The target is a Gfo/Idh/MocA family oxidoreductase from Bacillota, possibly a single domain of it, and the binder is a 70-residue minibinder of three helices. All structures and outcomes here are computed from predicted interfaces, and none is measured.

Target sequence: MKLGIIGAGMIVHDFLTFASEIPNLDLQAICATIAEKEVIEHLADSNNINKTYTDFKEFLLDEDVDTVYVAVPNHLHFQFSKDSLNAGKHVICEKPFTSNLREAKELFELAESKHLFYQMSKK

Starting design: MSLFERAKKEAKELLRLRRSGGYSIDIIYLVAAIFVRREFREAGNDDPDLLRRYWRRIVRAVEEAAEEDA

Predicted starting complex, target first:
């Protein structure tokens, strides 16, 4: 599984501390804002992540990324998840405890129509 | 319900959905790992040995459930 990460916050730092224990996981890319460029370059170097992006559209064009971990603030989850599914990528994101049901249903239906995985963390 | 039991329940639900959805078991491992780490973070637990024990128990549970379908 070739994973692309969206985000550079503490959730991503925590994930990378044990990512090597996850079976068959290949860290292909990390994407964040231009203000976070030095942070993600350090994370990529320290964790052997192949590529860094500061442009989300360029990140989505990377054919070596098949699965996207959306680890951004809650209000950005819908748009990043939707665009990633539209790019033909599986999506895993952390959903806020008080999720918008209409948005969740839209993403689930989009994933089903494309034969893609979409998962929100329950609770 | 304990953190382990919640993580195990989530992993088993995803494994059941994998049979209907046709996607790789590797995505189930990734989802379970993210869930466990988040639960540890939200509980304020930073014990790496406990995290590894939870993770290894979850991996075993996923493998056992996959064998039951064989």
């Amino acid at each position: 599984m070739k994973l692309g990460i969206i985000g550079a916050g503490m959730i991503v730092h925590d994930f990378l501390t044990f990512a090597s224990e996850i079976p068959n996981l290949d860290l292909q890319a990390i994407c964040a804002t231009i203000a976070e460029k030095e942070v993600i370059e350090h994370l990529a170097d320290s964790n052997n992540i192949n590529k860094t992006y500061t442009d989300f559209k360029e990140f989505l064009l990377d054919e070596d990324v098949d699965t996207v971990y959306v680890a951004v603030p809650n209000h950005l989850h819908f748009q990043f998840s939707k665009d990633s599914l539209n790019a033909g990528k599986h999506v895993i994101c952390e959903k806020p405890f008080t999720s918008n049901l209409r948005e969740a249903k839209e993403l689930f239906e989009l994933a089903e129509s494309k034969h893609l995985f979409y998962q929100m963390s329950k609770k | 319900m304990s953190l382990f039991e919640r993580a195990k329940k989530e992993a088993k639900e995803l494994l059941r959905l994998r049979r209907s959805g046709g996607y790789s078991i590797d995505i189930i491992y990734l989802v379970a790992a993210i869930f466990v780490r988040r639960e540890f973070r939200e509980a304020g637990n930073d014990d790496p040995d406990l995290l590894r024990r939870y993770w290894r128990r979850i991996v075993r549970a996923v493998e056992e459930a996959a064998e039951e379908d064989a």

The binder's second helix supplies most of the starting interface. Its Ile27, Leu30, Val31, Ala33 and Ile34 cover a largely hydrophobic surface that includes target Met1, Phe15, Phe18, Tyr69, Ile92 and Phe117. Binder Arg37 forms a salt bridge with target Asp14, and Arg41 with both Asp14 and Glu94. On one flank, binder Leu14 and Tyr23 meet target Phe117; on the other, the third helix reaches target Phe18, Glu21 and Ile22. Each variant adds binder substitutions to the running best, initially this design, and is compared with it.

Problem. Assume Arg37Tyr is introduced. Is binding predicted to drop?

Solution. Yes, it is predicted to drop. Binder Arg37 lies against target Asp14 and pairs with its charge, which a neutral tyrosine cannot do. The variant cannot be placed reliably on the target, so the missing salt bridge is a likely cause but remains an inference.

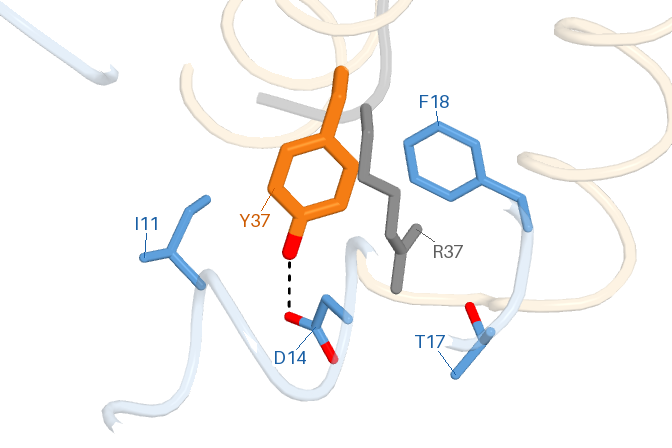
Arg37Tyr near target Asp14 and Phe18, with the old side chain in gray, the new one in orange and target residues in blue. In every panel, a dashed line is a polar contact in that particular model; the text counts only contacts that most of the models share.

Problem. Does Ile34Tyr make the binder less effective in the model?

Solution. Yes, far less effective. Binder Ile34 nestles against target Phe15 and Tyr69, whereas the tyrosine variant has no dependable binding position. A long, rigid ring with a polar tip probably does not fit the space that isoleucine fills.

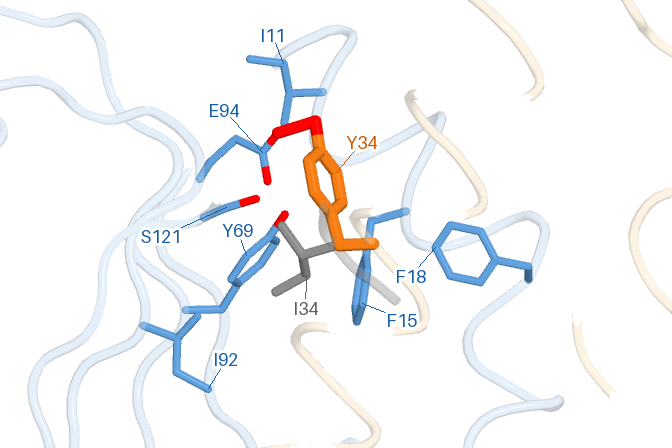
Ile34Tyr among target Phe15, Tyr69 and Ile92.

Problem. With Glu13Arg/Tyr29Phe/Leu30Ile, is predicted binding tightened or loosened?

Solution. Seemingly neither. Binder Phe29 rests on target Pro23 as the tyrosine does, and Ile30 keeps the leucine's partners, target Met1, Leu3, Phe15, Leu25 and Ile92. Binder position 13 only grazes the target with either charge. The conservative swaps appear to be tolerated, but without a gain they are not carried forward.

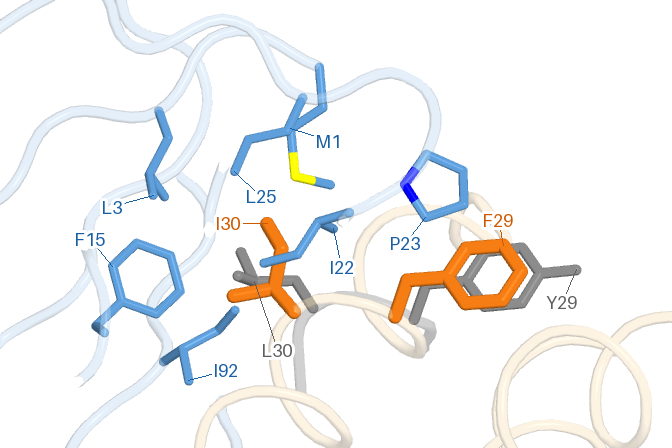
Leu30Ile and Tyr29Phe beside target Met1, Phe15, Pro23 and Ile92.

Problem. What is the verdict on Ile34Val/Arg38Lys/Arg41Glu?

Solution. Unfavorable: weaker predicted binding. The variant's placement is uncertain, so only the old contacts offer clues. Glutamate at binder position 41 would put a negative charge where arginine bridges target Asp14 and Glu94, and valine would offer less surface to target Phe15 and Tyr69. Binder Arg38 only skims the target beforehand. No single substitution can be blamed.

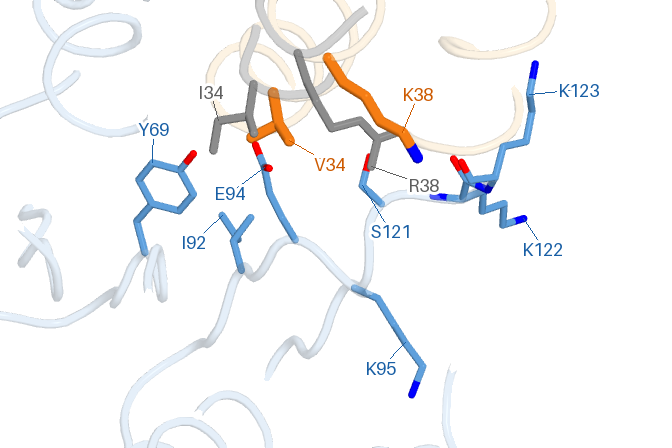
Ile34Val and Arg38Lys, overlaid on the earlier design's pose, near target Tyr69, Glu94 and Lys122.

Problem. What happens to binding when Glu10Tyr/Leu14Asp/Ile34Met is introduced?

Solution. Predicted binding decreases sharply. No trustworthy arrangement of the complex emerges. Aspartate would replace binder Leu14's hydrophobic contact with target Phe117 by a charge, and flexible methionine may fit target Phe15 and Tyr69 less well than isoleucine. Binder Glu10 has little contact to lose, but the three effects cannot be separated.

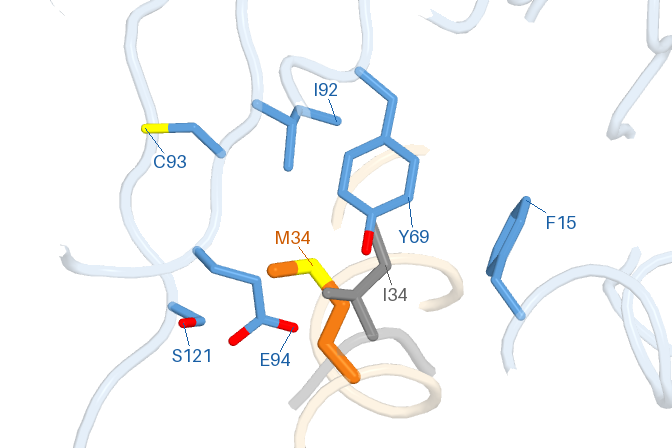
Ile34Met near target Phe15, Tyr69 and Ile92.

Problem. Suppose Gly21Arg/Tyr23Phe/Asp47Ser is introduced. Is binding predicted to drop?

Solution. No, it is predicted to rise. Binder Gly21 has no lasting target contact, whereas arginine reaches target Glu112 and hydrogen-bonds to the backbone of target Ala111 and Leu116. Binder Phe23 keeps the ring contact with target Phe117, and position 47 stays off the interface. The arginine is the likeliest contributor, though it is not tested alone. This variant becomes the running best.

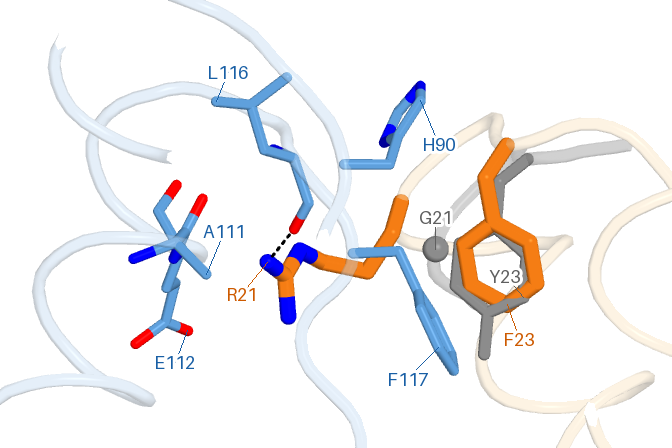
Gly21Arg and Tyr23Phe near target Ala111, Glu112, Leu116 and Phe117.

Problem. Does Leu30Tyr/Arg38His render the modelled binder less effective?

Solution. Yes, much less effective. In the running best, binder Leu30 sits among target Met1, Leu3, Phe15 and Ile92, and Arg38 hydrogen-bonds to target Ser121. The variant has no credible docked position. Tyrosine may crowd the hydrophobic hollow, the shorter histidine may miss its partner, or both.

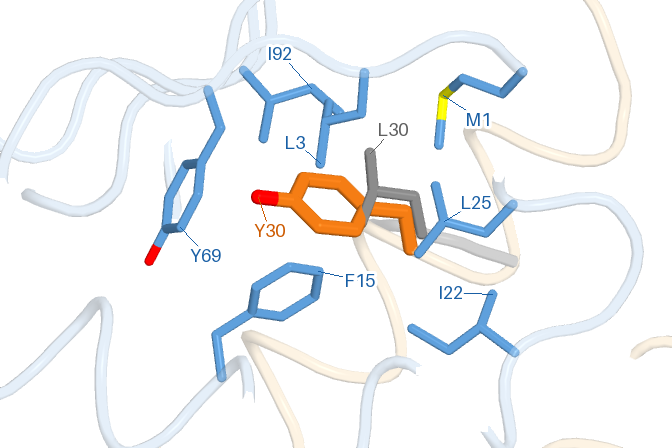
Leu30Tyr among target Met1, Leu3, Phe15 and Ile92.

Problem. With Phe23Trp/Ile27Val/Arg52Ala, is predicted binding tightened or loosened?

Solution. Loosened, by the look of it. Alanine removes binder Arg52's salt bridge with target Glu21. Binder Trp23 and Val27 still meet target Phe117, but position 27 trades target His90 for Met1. Nearby, binder Leu14 leaves target Phe117 and Arg21 loses both hydrogen bonds to the target backbone. With both flanks disturbed, either could account for the decline.

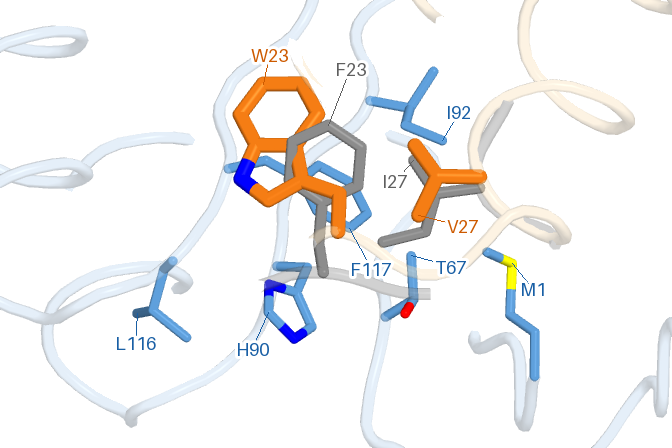
Ile27Val and Phe23Trp around target Met1, His90 and Phe117.

Problem. What is the verdict on Leu14Arg/Ala33Leu?

Solution. Strongly unfavorable: much weaker predicted binding. The model cannot settle on a placement. Binder Ala33 already touches target Phe18 and Ile22 with just a methyl group, so leucine may be too large. Binder Leu14 also gives way to a charged residue beside target Phe117, which could matter as much.

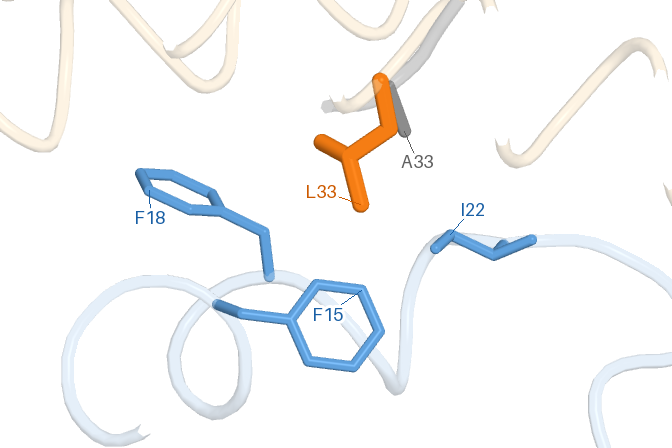
Ala33Leu facing target Phe15, Phe18 and Ile22.

Problem. What happens to binding with Tyr29Trp?

Solution. Predicted binding decreases. Tryptophan lies on target Pro23 just as tyrosine does, with no new partner. Farther away, binder Arg41 loses its salt bridge to target Glu94 and Trp55 loses contact with target Glu21, although other contacts form. The larger ring may shift the binder, but the local contacts do not explain the result.

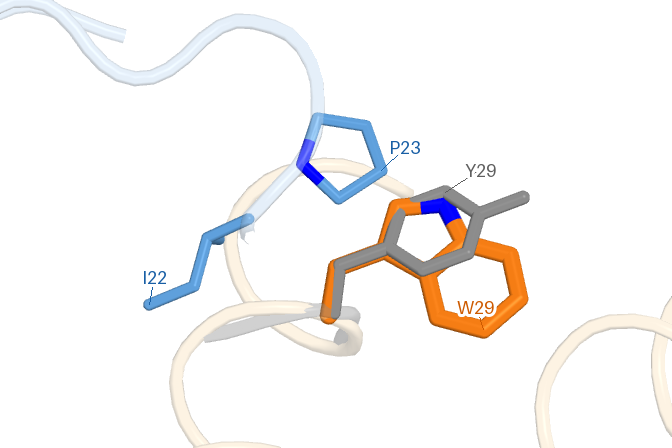
Tyr29Trp beside target Ile22 and Pro23.

Problem. Assume Phe23Asp is introduced. Is binding predicted to drop?

Solution. Yes, a drop is predicted. Aspartate still touches target Phe117, but a small charged group is a poor replacement for a ring against an aromatic surface. Binder Leu14 also loses target Phe117, and Arg21 loses target Ala111 and Glu112. Binder Phe23 thus seems to support its neighbors' contacts as well as making its own.

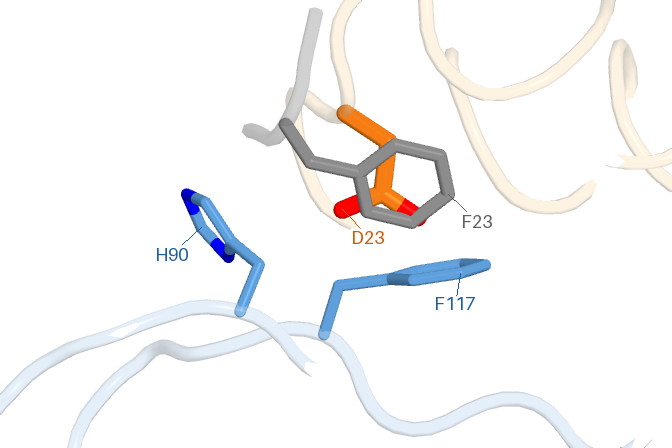
Phe23Asp near target His90 and Phe117.

Problem. Does Val59Phe make the binder less effective in the model?

Solution. No, more effective. Binder Val59 makes no consistent target contact, while phenylalanine reaches target Ile22 and Pro23. Binder Leu30 also gains target Ile22, though a few contacts elsewhere lapse. The ring probably helps by extending the hydrophobic interface over an incompletely covered patch. With only one substitution, the credit is clear, and Phe59 joins the running best.

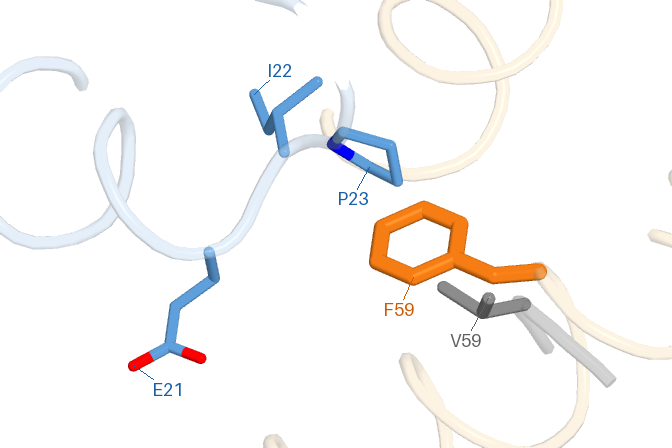
Val59Phe near target Glu21, Ile22 and Pro23.

Problem. With Asp26Asn/Trp55Leu, is predicted binding tightened or loosened?

Solution. Tightened, it appears. Binder Asn26 preserves the hydrogen bond to target Asn24 and adds contact with target Met1; a neutral amide may suit this hydrophobic border better than a carboxylate. Binder Leu55 keeps the tryptophan's contact with target Glu21 and gives up target Phe18, which binder Leu51 now touches. Their shares of the gain are unknown, and both enter the running best.

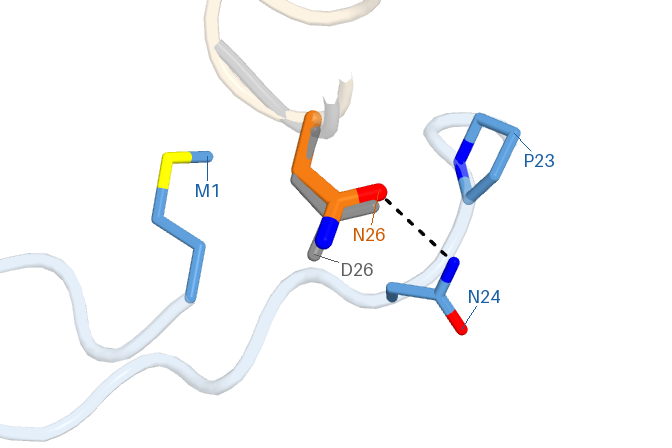
Asp26Asn beside target Met1, Pro23 and Asn24.

Problem. What is the verdict on Arg37Leu?

Solution. Unfavorable: binding is predicted to weaken. Leucine keeps the arginine's neighbors, target Asp14 and Phe18, and adds target Ile11 and Phe15. However, the salt bridge to Asp14 disappears, as does the one from binder Arg41 to target Glu94. Together with Arg37Tyr, this suggests that added hydrophobic surface does not make up for the positive charge.

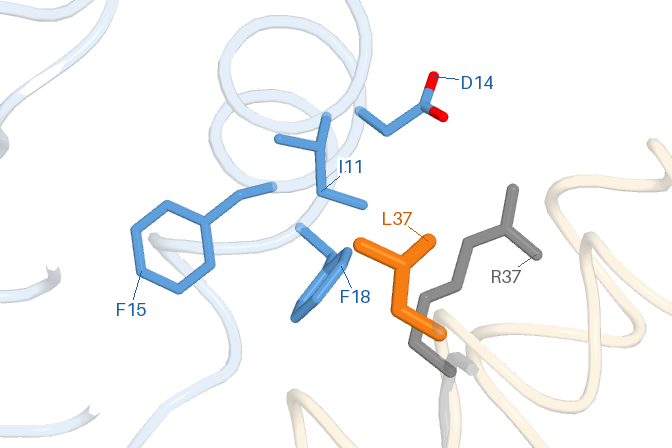
Arg37Leu among target Ile11, Asp14, Phe15 and Phe18.

Problem. What happens to binding with Arg37Lys/Arg41Asn/Leu55Tyr?

Solution. Predicted binding falls steeply. Binder Lys37 retains the salt bridge to target Asp14, but Asn41 offers only a hydrogen bond to Asp14 in place of salt bridges to both it and target Glu94. Binder Tyr55 gains target Phe18 while Leu51 loses it. The lost charge at position 41 is a plausible cause, although the lysine and tyrosine may also contribute.

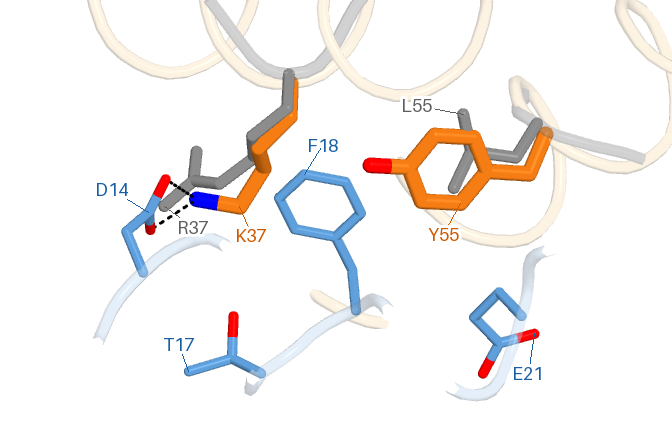
Arg37Lys and Leu55Tyr near target Asp14, Phe18 and Glu21.

Problem. Suppose Phe4Tyr/Leu15Phe/Tyr29Asn is introduced. Is binding predicted to drop?

Solution. Yes, it is expected to drop. Binder Asn29 only brushes target Ile22 and Pro23, where tyrosine lies firmly against the proline. Binder positions 4 and 15 have no regular target contact before or after, but they could act through the fold: binder Leu14 loses target Phe117 while Arg18 gains it. The missing ring is therefore only one candidate.

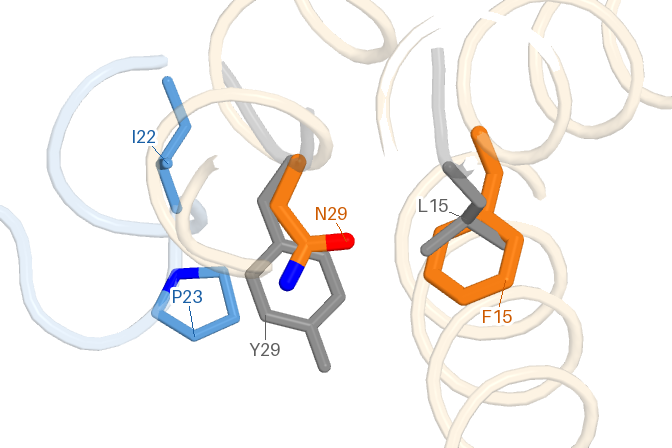
Tyr29Asn and Leu15Phe, shown with target Ile22 and Pro23.

Problem. Does Glu13Ser/Glu39Gln/Glu42Arg render the modelled binder less effective?

Solution. No, more effective. None of the three glutamates engages the target consistently. Binder Arg42 now lies along target Lys123 and hydrogen-bonds to its backbone, while Gln39 grazes that residue and Ser13 stays clear. The arginine's reach may explain the gain, as may removing negative charge opposite a target with several acidic residues at this site. All three are carried into the running best.

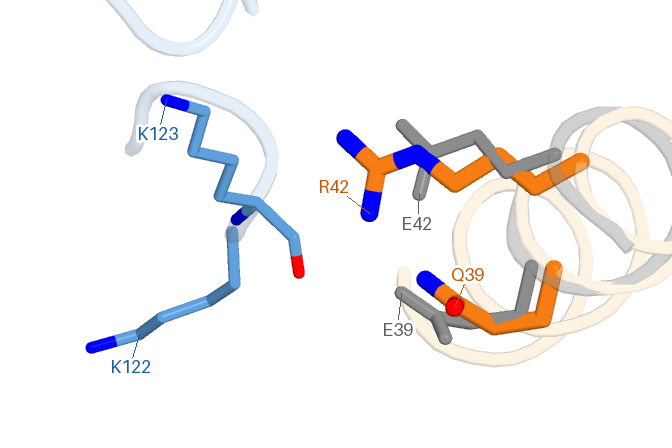
Glu42Arg and Glu39Gln near target Lys122 and Lys123.

Problem. With Tyr29Asn/Pro48Val, is predicted binding tightened or loosened?

Solution. Loosened, by the look of it. Binder Asn29 does touch target Pro23 here, but offers less surface than a ring, and binder Arg21 loses its hydrogen bond to target Ala111. Binder position 48 is off the interface with either residue. Both Asn29 variants fare worse, which suggests a preference for the ring, though neither isolates the substitution.

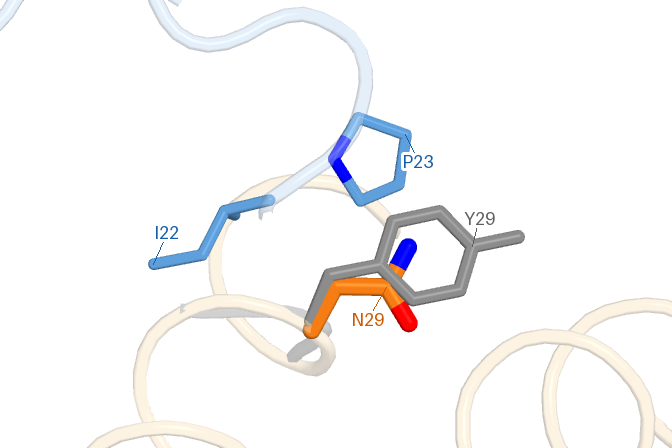
Tyr29Asn beside target Ile22 and Pro23.

The overall best design combines Gly21Arg/Tyr23Phe/Asp47Ser, Val59Phe, Asp26Asn/Trp55Leu and Glu13Ser/Glu39Gln/Glu42Arg. Its interface is modelled with confidence, and it is predicted to bind far better than the starting design.

Final design: MSLFERAKKEAKSLLRLRRSRGFSINIIYLVAAIFVRRQFRRAGNDSPDLLRRYLRRIFRAVEEAAEEDA

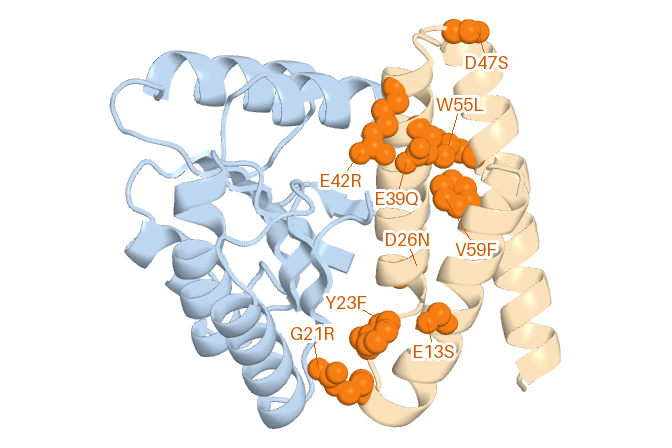
The whole final complex, with the target in pale blue, the binder in pale orange and the side chains that differ from the start as orange spheres.

For this target, the predictions favor a hydrophobic center of modest side chains: binder Ile27, leucine or isoleucine at 30, Val31, Ala33 and Ile34, covering target Phe15, Phe18, Ile92 and Phe117. Variants with bulkier residues at 30, 33 or 34 fare very poorly, although only Ile34Tyr is tested alone. Rings suit the border, with Phe23 beside Leu14 on target Phe117, tyrosine or phenylalanine at 29 on target Pro23, and Phe59 over target Ile22 and Pro23.

Around that center, the predictions favor arginine at binder positions 37 and 41 for target Asp14 and Glu94, with Arg38 also reaching Glu94, and Arg52 and Arg56 pairing with target Glu21. Arg21 and Arg42 add hydrogen bonds to the target backbone, and Asn26 bonds to target Asn24, each having arrived with other substitutions. The changes to avoid, by these predictions, are crowding the center, placing charge at binder position 14 or 23, using tryptophan or asparagine at 29, and giving up the positive charges that face the target's acidic residues.